Biochemist: What surface does the binder cover on this target, the 16S rRNA (guanine(966)-N(2))-methyltransferase RsmD from the Nitrospinae/Tectomicrobia group?

The target is MRIIGGRARGRRLASPRGETVRPTGDRVREALFNIWGQNLEGVRLLDVCAGSGAISLEALSRGAAEAVALEVDPGLCRRLEEEAGRLGLSAGLKVVRGDARRELARLRQSGAPPFDLAFVDPPWRETALRRELADLLFEPSALCREAAVEVPRGEEFMAPAGAELIRQSRYGDTRLCFLRVREGRGA

The starting minibinder, 65 residues long, is MRRITDAQIRRFRNELYSARRSERPRIRERIRRFAERNQRYLSESQKEQFLVILFAEGMRDFRFR

Here is the predicted structure of the unmutated complex.
């Protein structure tokens, strides 16, 4: 697995061993950032269920101002911090160890401005959690302007009430569902 | 050289995000004309970014030639 673009392009990412979480593939990451952009200067990203942190590291390599990575596993959190240091990408990274639902609630209560982008990829089998996390990004108020959700091929996915599904693309056994905060909200 | 930067495209995204709902169709049409006029200078990634920006009503209304 490698960083695809930006200042760390071509650098290897350590593959997690014995882990229970599927890392986002190079093909999916490339497709994601073709939509989000090759230069993310000024962009704030929220990486929900960060896992190995490949999405966070890729965004930082492409110039993102900030990547906040939510991850419950302390070993994965430590590894992500170590990888960021090795790649020279630590400056914009914030690793938050905790349950994603709890941490999204904390972010909402903080009153901080919404993220420009969010990525959601809980464990493959956690269909109910995936839907819940997507809903929490947009209800009762938006925590992000746009999001992408990685969804297993056979799983139905419906946009949260506060968002609209603006694009969907398939990549083997998975697809990316792109969401945008709904235009009618508060406008 | 007429290169369109991701920063310029991100400004279009931000403009739509900040706009009142009633103004968004007019702004989207202006962005659409810009993208069409400049399409030979857009990378494939930039075309994909504009397709997302110009999306309305659950179906794609805009395509590059």
């Amino acid at each position: 697995m490698r960083i695809i673009g930006g200042r760390a392009r071509g650098r290897r990412l350590a593959s997690p061993r014995g882990e229970t979480v599927r890392p986002t593939g190079d093909r999916v990451r490339e497709a994601l950032f073709n939509i989000w952009g090759q230069n993310l200067e000024g962009v704030r990203l929220l990486d929900v269920c960060a896992g190995s942190g490949a999405i966070s590291l890729e965004a930082l390599s492409r110039g993102a101002a900030e990547a906040v990575a939510l991850e419950v596993d302390p070993g994965l959190c430590r590894r992500l911090e170590e990888e960021a240091g090795r790649l020279g990408l630590s400056a914009g990274l914030k690793v938050v160890r905790g349950d994603a639902r709890r941490e999204l609630a904390r972010l909402r209560q903080s009153g901080a401005p919404p993220f420009d982008l969010a990525f959601v990829d809980p464990p493959w089998r956690e269909t109910a959690l995936r839907r819940e996390l997507a809903d929490l990004l947009f209800e009762p108020s938006a925590l992000c302007r746009e999001a992408a959700v990685e969804v297993p091929r056979g799983e139905e996915f419906m946009a949260p009430a506060g968002a609209e599904l603006i694009r969907q693309s398939r990549y083997g056994d998975t697809r990316l569902c792109f969401l945008r905060v709904r235009e009618g909200r508060g406008a | 050289m007429r290169r369109i930067t991701d920063a310029q495209i991100r400004r279009f995204r931000n403009e739509l995000y900040s706009a009142r709902r009633s103004e968004r169709p007019r702004i989207r049409e202006r962005i659409r004309r810009f993208a069409e006029r400049n399409q030979r200078y857009l990378s494939e990634s930039q075309k994909e970014q504009f397709l997302v920006i110009l999306f309305a009503e659950g179906m794609r209304d805009f395509r590059f030639r």

Structural biologist: It covers a helix bearing Asn34 and Ile35, the following loop, and strands carrying Glu146, Ile166, Arg167 and Arg180, a mix of hydrophobic and charged groups. All structures and binding outcomes here are computed predictions, not assay results.

Biochemist: How does Arg21Leu/Ser45Arg/Gln49Phe compare with the starting design, our parent sequence?

Structural biologist: It is predicted to bind far more weakly. In the parent, Ser45 hydrogen-bonds to target Asn34 and Gln38, Gln49 rests against target Ile35 and Gly37, and Arg21 only grazes the target. The candidate cannot be placed reliably. Larger side chains at 45 and 49 may crowd the interface, but the replacements cannot be judged separately.

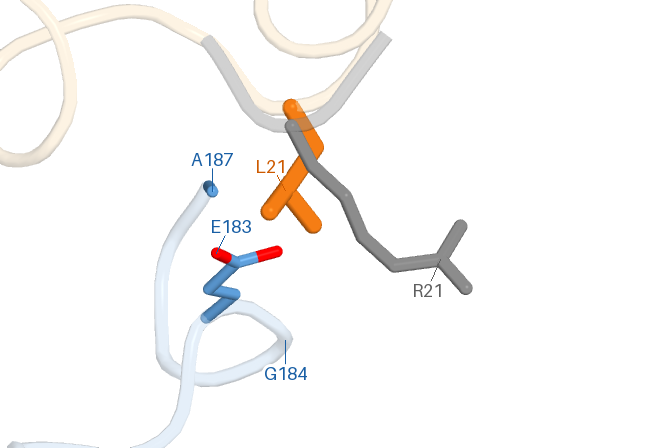
Arg21Leu, overlaid on the parent complex near target Glu183, Gly184 and Ala187, with the old side chain gray, the new one orange and target residues blue. In every panel, a dashed line is a polar contact in that particular model; the text goes by what most predictions agree on, which may be fewer bonds.

Biochemist: What about Phe55Arg?

Structural biologist: The predicted effect is strongly negative. Phe55, in a binder loop, lies against target Ile166 and makes a backbone hydrogen bond to target Arg180. With arginine, no dependable arrangement emerges, perhaps because a charged group is a poor cover for isoleucine.

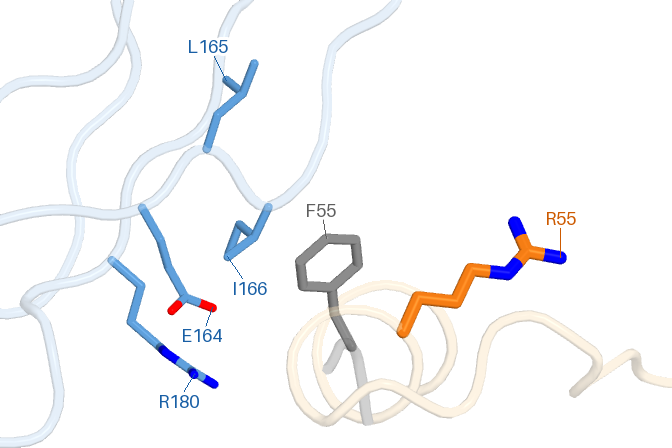
Phe55Arg with target Glu164, Leu165, Ile166 and Arg180.

Biochemist: And Val52Asp, in the binder's third helix?

Structural biologist: It underperforms in silico. Valine touches target Ile35 and Ile166, while the aspartate candidate's position is uncertain. Burying a carboxylate between hydrophobic side chains probably costs too much lost hydration.

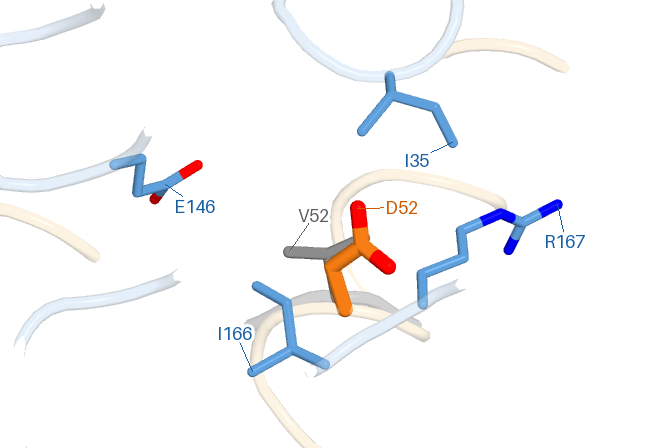
Val52Asp overlaid near target Ile35, Glu146, Ile166 and Arg167.

Biochemist: What does Glu48Arg do?

Structural biologist: It is predicted to weaken binding greatly. Glu48 contacts target Ile35 and forms a salt bridge with target Arg167. The new complex is not well defined, but reversing the charge would plausibly turn that attraction into repulsion.

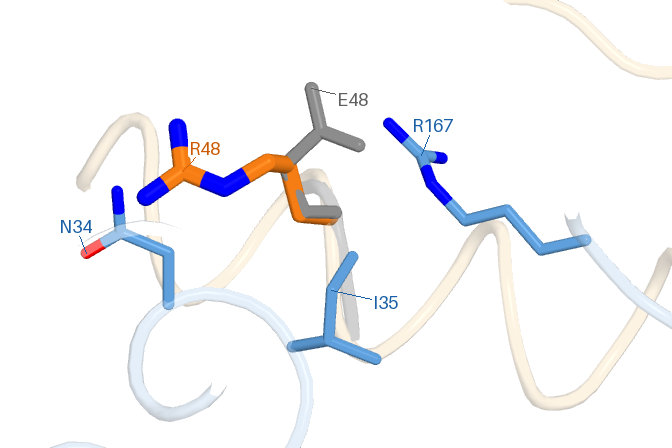
Glu48Arg overlaid near target Asn34, Ile35 and Arg167.

Biochemist: How does Arg24Lys fare, in the second helix?

Structural biologist: It is predicted to bind far more tightly, and becomes the parent sequence. Arginine only brushes target Glu183, whereas lysine settles against it. The slimmer cation may fit better beside that acid, though so small a contact change hardly explains the size of the gain.

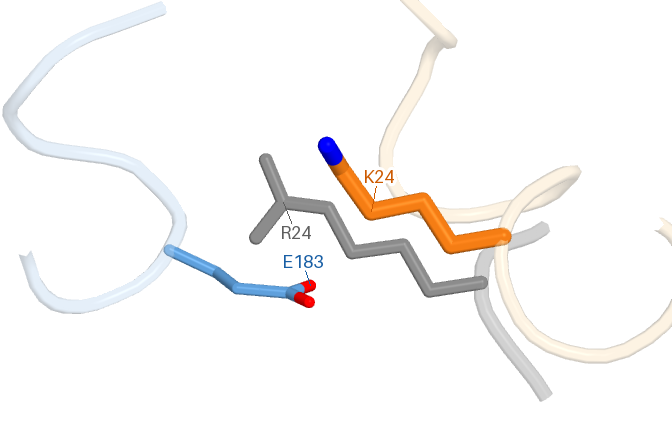
Arg24Lys with target Glu183.

Biochemist: And Lys24Glu at the same position?

Structural biologist: That candidate underperforms badly in silico, with no trustworthy placement. It puts an acid where lysine meets target Glu183, so repulsion is a likely cause. Lys24 stays.

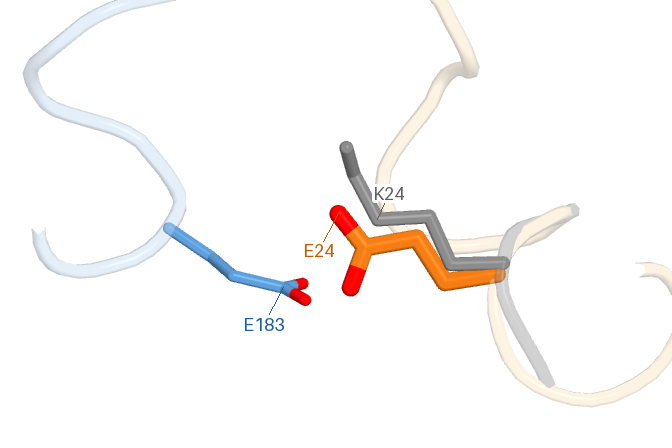
Lys24Glu overlaid near target Glu183.

Biochemist: What happens with Val52Glu?

Structural biologist: Binding is predicted to be much weaker. In the current parent, valine touches target Ile35, Ile166 and Arg167. Glutamate might seem a partner for that arginine, yet no convincing complex forms. As with aspartate, the hydrophobic surroundings appear to disfavor an acid.

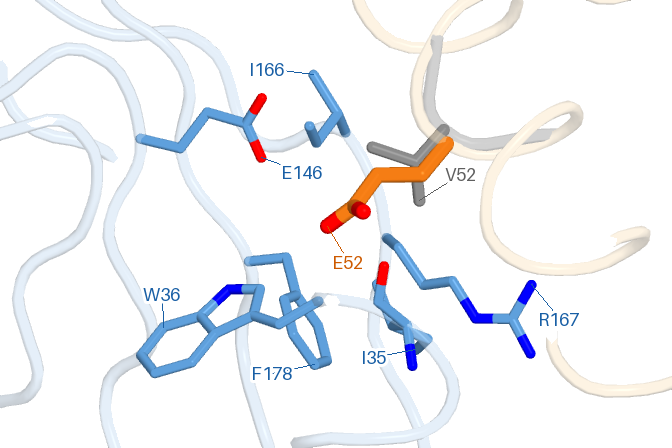
Val52Glu overlaid near target Ile35, Glu146, Ile166, Arg167 and Phe178.

Biochemist: And Val52Phe?

Structural biologist: The predicted effect is positive, and this is the new parent sequence. Phenylalanine keeps the contacts with target Ile35 and Ile166 and the backbone hydrogen bond to Arg180. It leaves Arg167 but reaches Glu146, Phe178 and Arg180, suggesting that the ring fills space valine leaves empty. Elsewhere, binder Arg13 closes against target Glu146, and binder Arg21 against target Gly184.

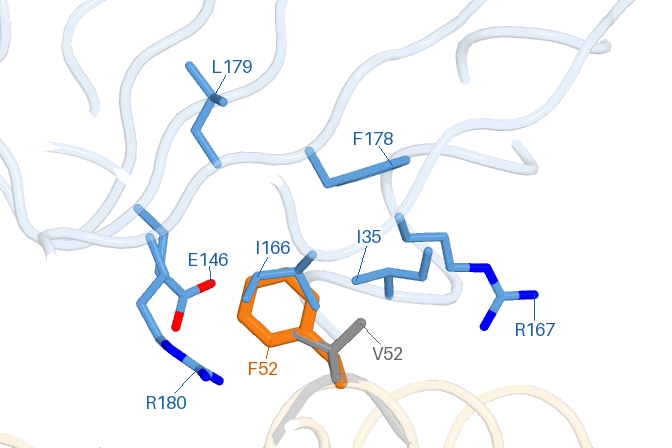
Val52Phe with target Ile35, Glu146, Ile166, Phe178 and Arg180.

Biochemist: How about Arg21Gln/Ile53Trp/Phe55Ile?

Structural biologist: This combination is predicted to weaken binding sharply, and its geometry is unresolved. In the parent, Arg21 hydrogen-bonds to the backbone of target Arg185, Ile53 skims target Arg180, and Phe55 covers target Ile166. Losing the ring at 55 may matter, but any of the replacements could be responsible.

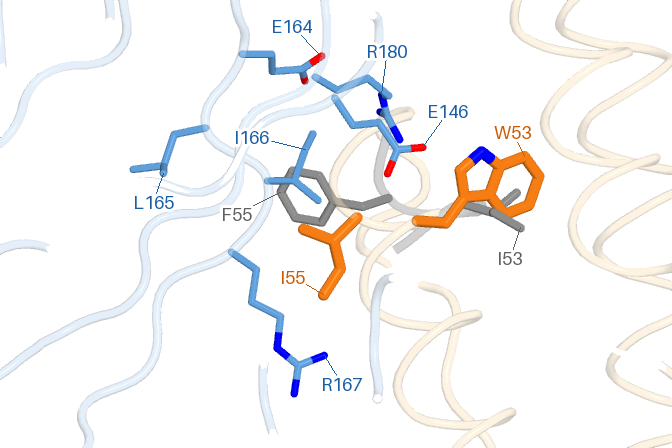
Phe55Ile and Ile53Trp overlaid near target Glu164, Ile166, Arg167 and Arg180.

Biochemist: What does Phe55Gln do alone?

Structural biologist: It heavily underperforms the parent in silico. Glutamine gains a hydrogen bond to target Arg167 but loses the Ile166 contact and the backbone bond to Arg180. Binder Tyr17 also shifts, from target Arg145 and Val181 to Glu146 and Arg180. A new polar bond apparently cannot make up for the aromatic packing.

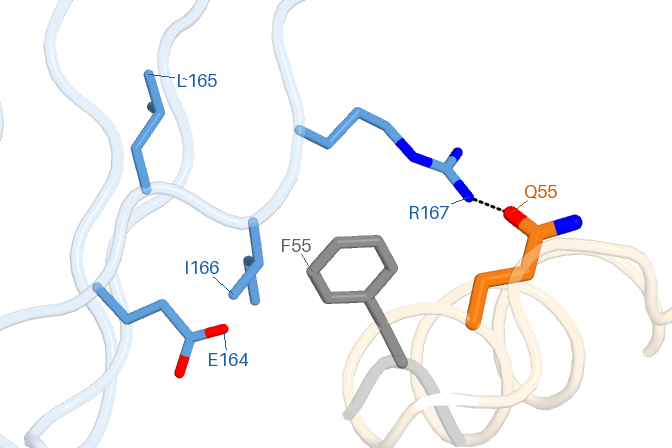
Phe55Gln with target Glu164, Leu165, Ile166 and Arg167.

Biochemist: What is the outcome for Arg10Trp/Arg21Pro/Glu48Leu?

Structural biologist: It is predicted to strengthen binding, so all three replacements enter the parent sequence. In the first helix, Trp10 retains arginine's hydrogen bond to the backbone of target Trp36 and its contact with Val43, adding Leu40, Asp116 and Leu117. A broad ring plausibly suits that largely hydrophobic patch. Pro21 touches target Gly186 in place of Gly184 and Arg185. Leu48 trades the salt bridge with target Arg167 for contact with Ile35, and binder Tyr17 gains a hydrogen bond to target Glu146. No single replacement can take the credit.

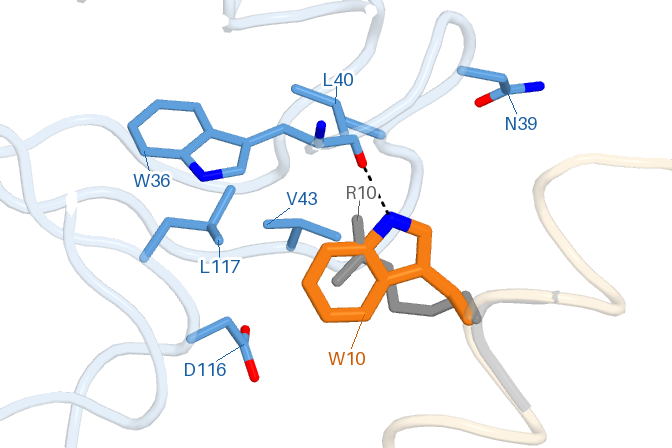
Arg10Trp with target Trp36, Leu40, Val43, Asp116 and Leu117.

Biochemist: And Leu48Phe?

Structural biologist: The candidate is predicted to bind more weakly. Leucine touches target Ile35, and phenylalanine adds Asn34 and Arg167. The extra contacts don't explain the decline, although the rigid ring may sit awkwardly between those polar neighbors.

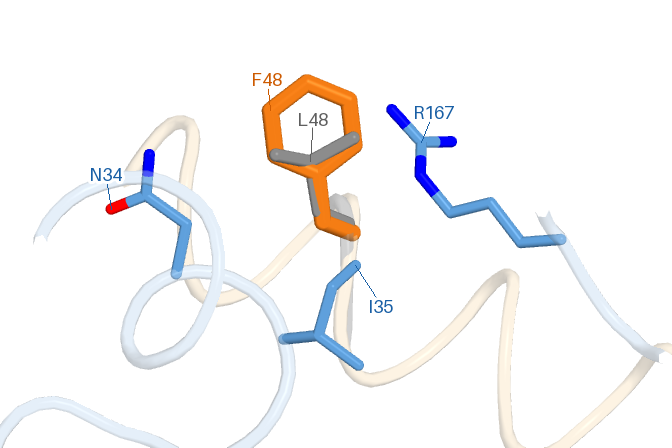
Leu48Phe with target Asn34, Ile35 and Arg167.

Biochemist: What about Gln49Phe by itself?

Structural biologist: Its predicted effect is severely negative. Gln49 lies against target Ile35, and with phenylalanine the binder has no reliable position. There may be too little room for a ring near the target's helix. This replacement could also account for the earlier combination's result, without clearing its companions.

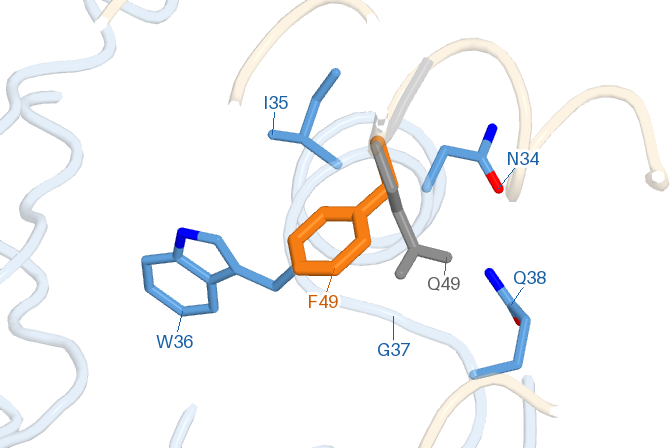
Gln49Phe overlaid near target Asn34, Ile35, Gly37 and Gln38.

Biochemist: How does Tyr17His compare?

Structural biologist: It is predicted to bind much more weakly. Tyrosine spans target Arg145, Glu146, Arg180 and Val181, hydrogen-bonding to Glu146. Histidine keeps only Arg145, probably because it is too short to reach the rest. Binder Ala56 gains contact with target Ile166, but binder Arg28 loses its salt bridge to target Glu183.

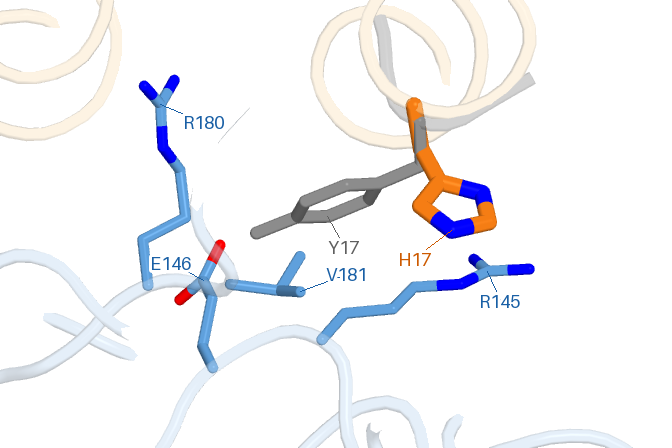
Tyr17His with target Arg145, Glu146, Arg180 and Val181.

Biochemist: What does Leu48Arg give?

Structural biologist: It underperforms by a wide margin in silico. Arginine still touches target Ile35, as leucine does, but brings its positive charge close to target Arg167. That supports repulsion as the explanation for Glu48Arg too.

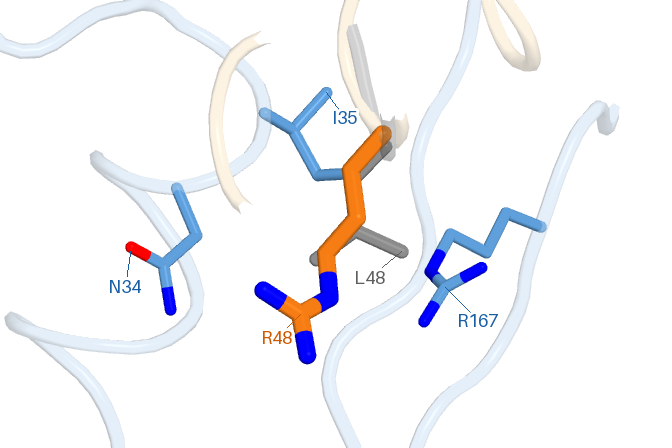
Leu48Arg with target Asn34, Ile35 and Arg167.

Biochemist: And Asp6Gln/Arg13Glu/Tyr17Phe?

Structural biologist: The predicted effect is large and negative, with no credible complex. In the parent, Asp6 hydrogen-bonds to the backbone of target Gln38 and Asn39, while Arg13 and Tyr17 both engage target Glu146. The candidate alters the first anchor, sets an acid beside Glu146 and removes the tyrosine hydroxyl. Their separate costs are unknown.

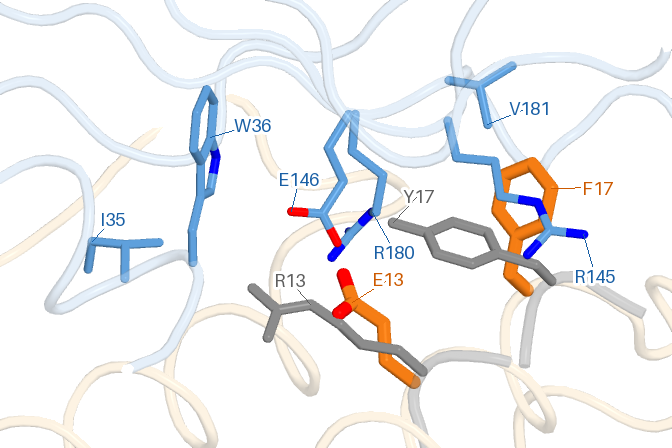
Arg13Glu and Tyr17Phe overlaid near target Ile35, Arg145, Glu146 and Arg180.

Biochemist: What about Arg13Leu?

Structural biologist: It is predicted to weaken binding substantially, and the binder's placement becomes uncertain. Arg13 forms a salt bridge with target Glu146 and a hydrogen bond to the backbone of target Ile35. Leucine's side chain can do neither, which suggests that this position needs arginine's charge and hydrogen-bond donors.

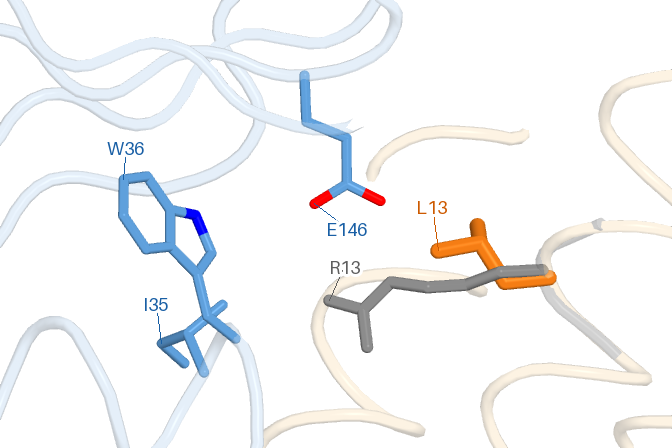
Arg13Leu overlaid near target Ile35, Trp36 and Glu146.

Biochemist: Which design comes out best overall?

Structural biologist: The one carrying Arg10Trp/Arg21Pro/Arg24Lys/Glu48Leu/Val52Phe. It far outperforms the starting design in silico, and its interface is predicted with confidence.

Its sequence is MRRITDAQIWRFRNELYSARPSEKPRIRERIRRFAERNQRYLSESQKLQFLFILFAEGMRDFRFR

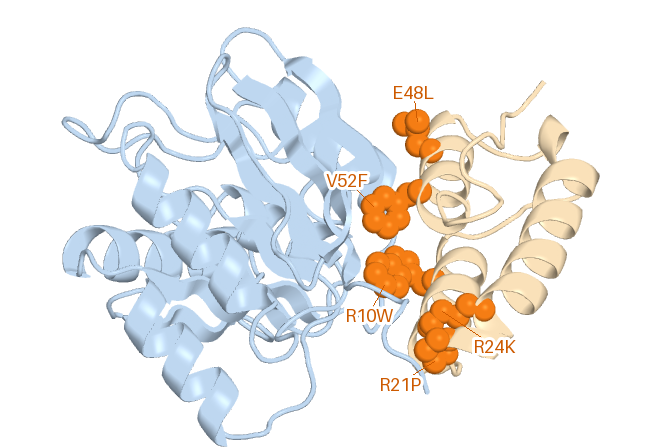
The final complex, with the target pale blue, the binder pale orange and side chains that differ from the start as orange spheres.

Biochemist: So what does this target want from a binder?

Structural biologist: The predictions favor a hydrophobic center, with binder Phe52 against target Ile35, Ile166 and Phe178, and binder Phe55 over Ile166, both making backbone hydrogen bonds to Arg180. Around it, they favor binder Arg13 and Tyr17 engaging target Glu146, and Lys24 beside target Glu183. Trp10 on the target's Leu40, Val43 and Leu117 patch, Pro21 and Leu48 are favored as a set. Binder Asp6 and Ser45 supply hydrogen bonds around target Gln38, and Arg28 pairs with target Glu183, though none is varied alone.

On the binder, the predictions argue against acids at 24 and 52, arginine at 48, phenylalanine at 48 or 49, polar or charged replacements at 55, histidine at 17, and giving up the arginine at 13.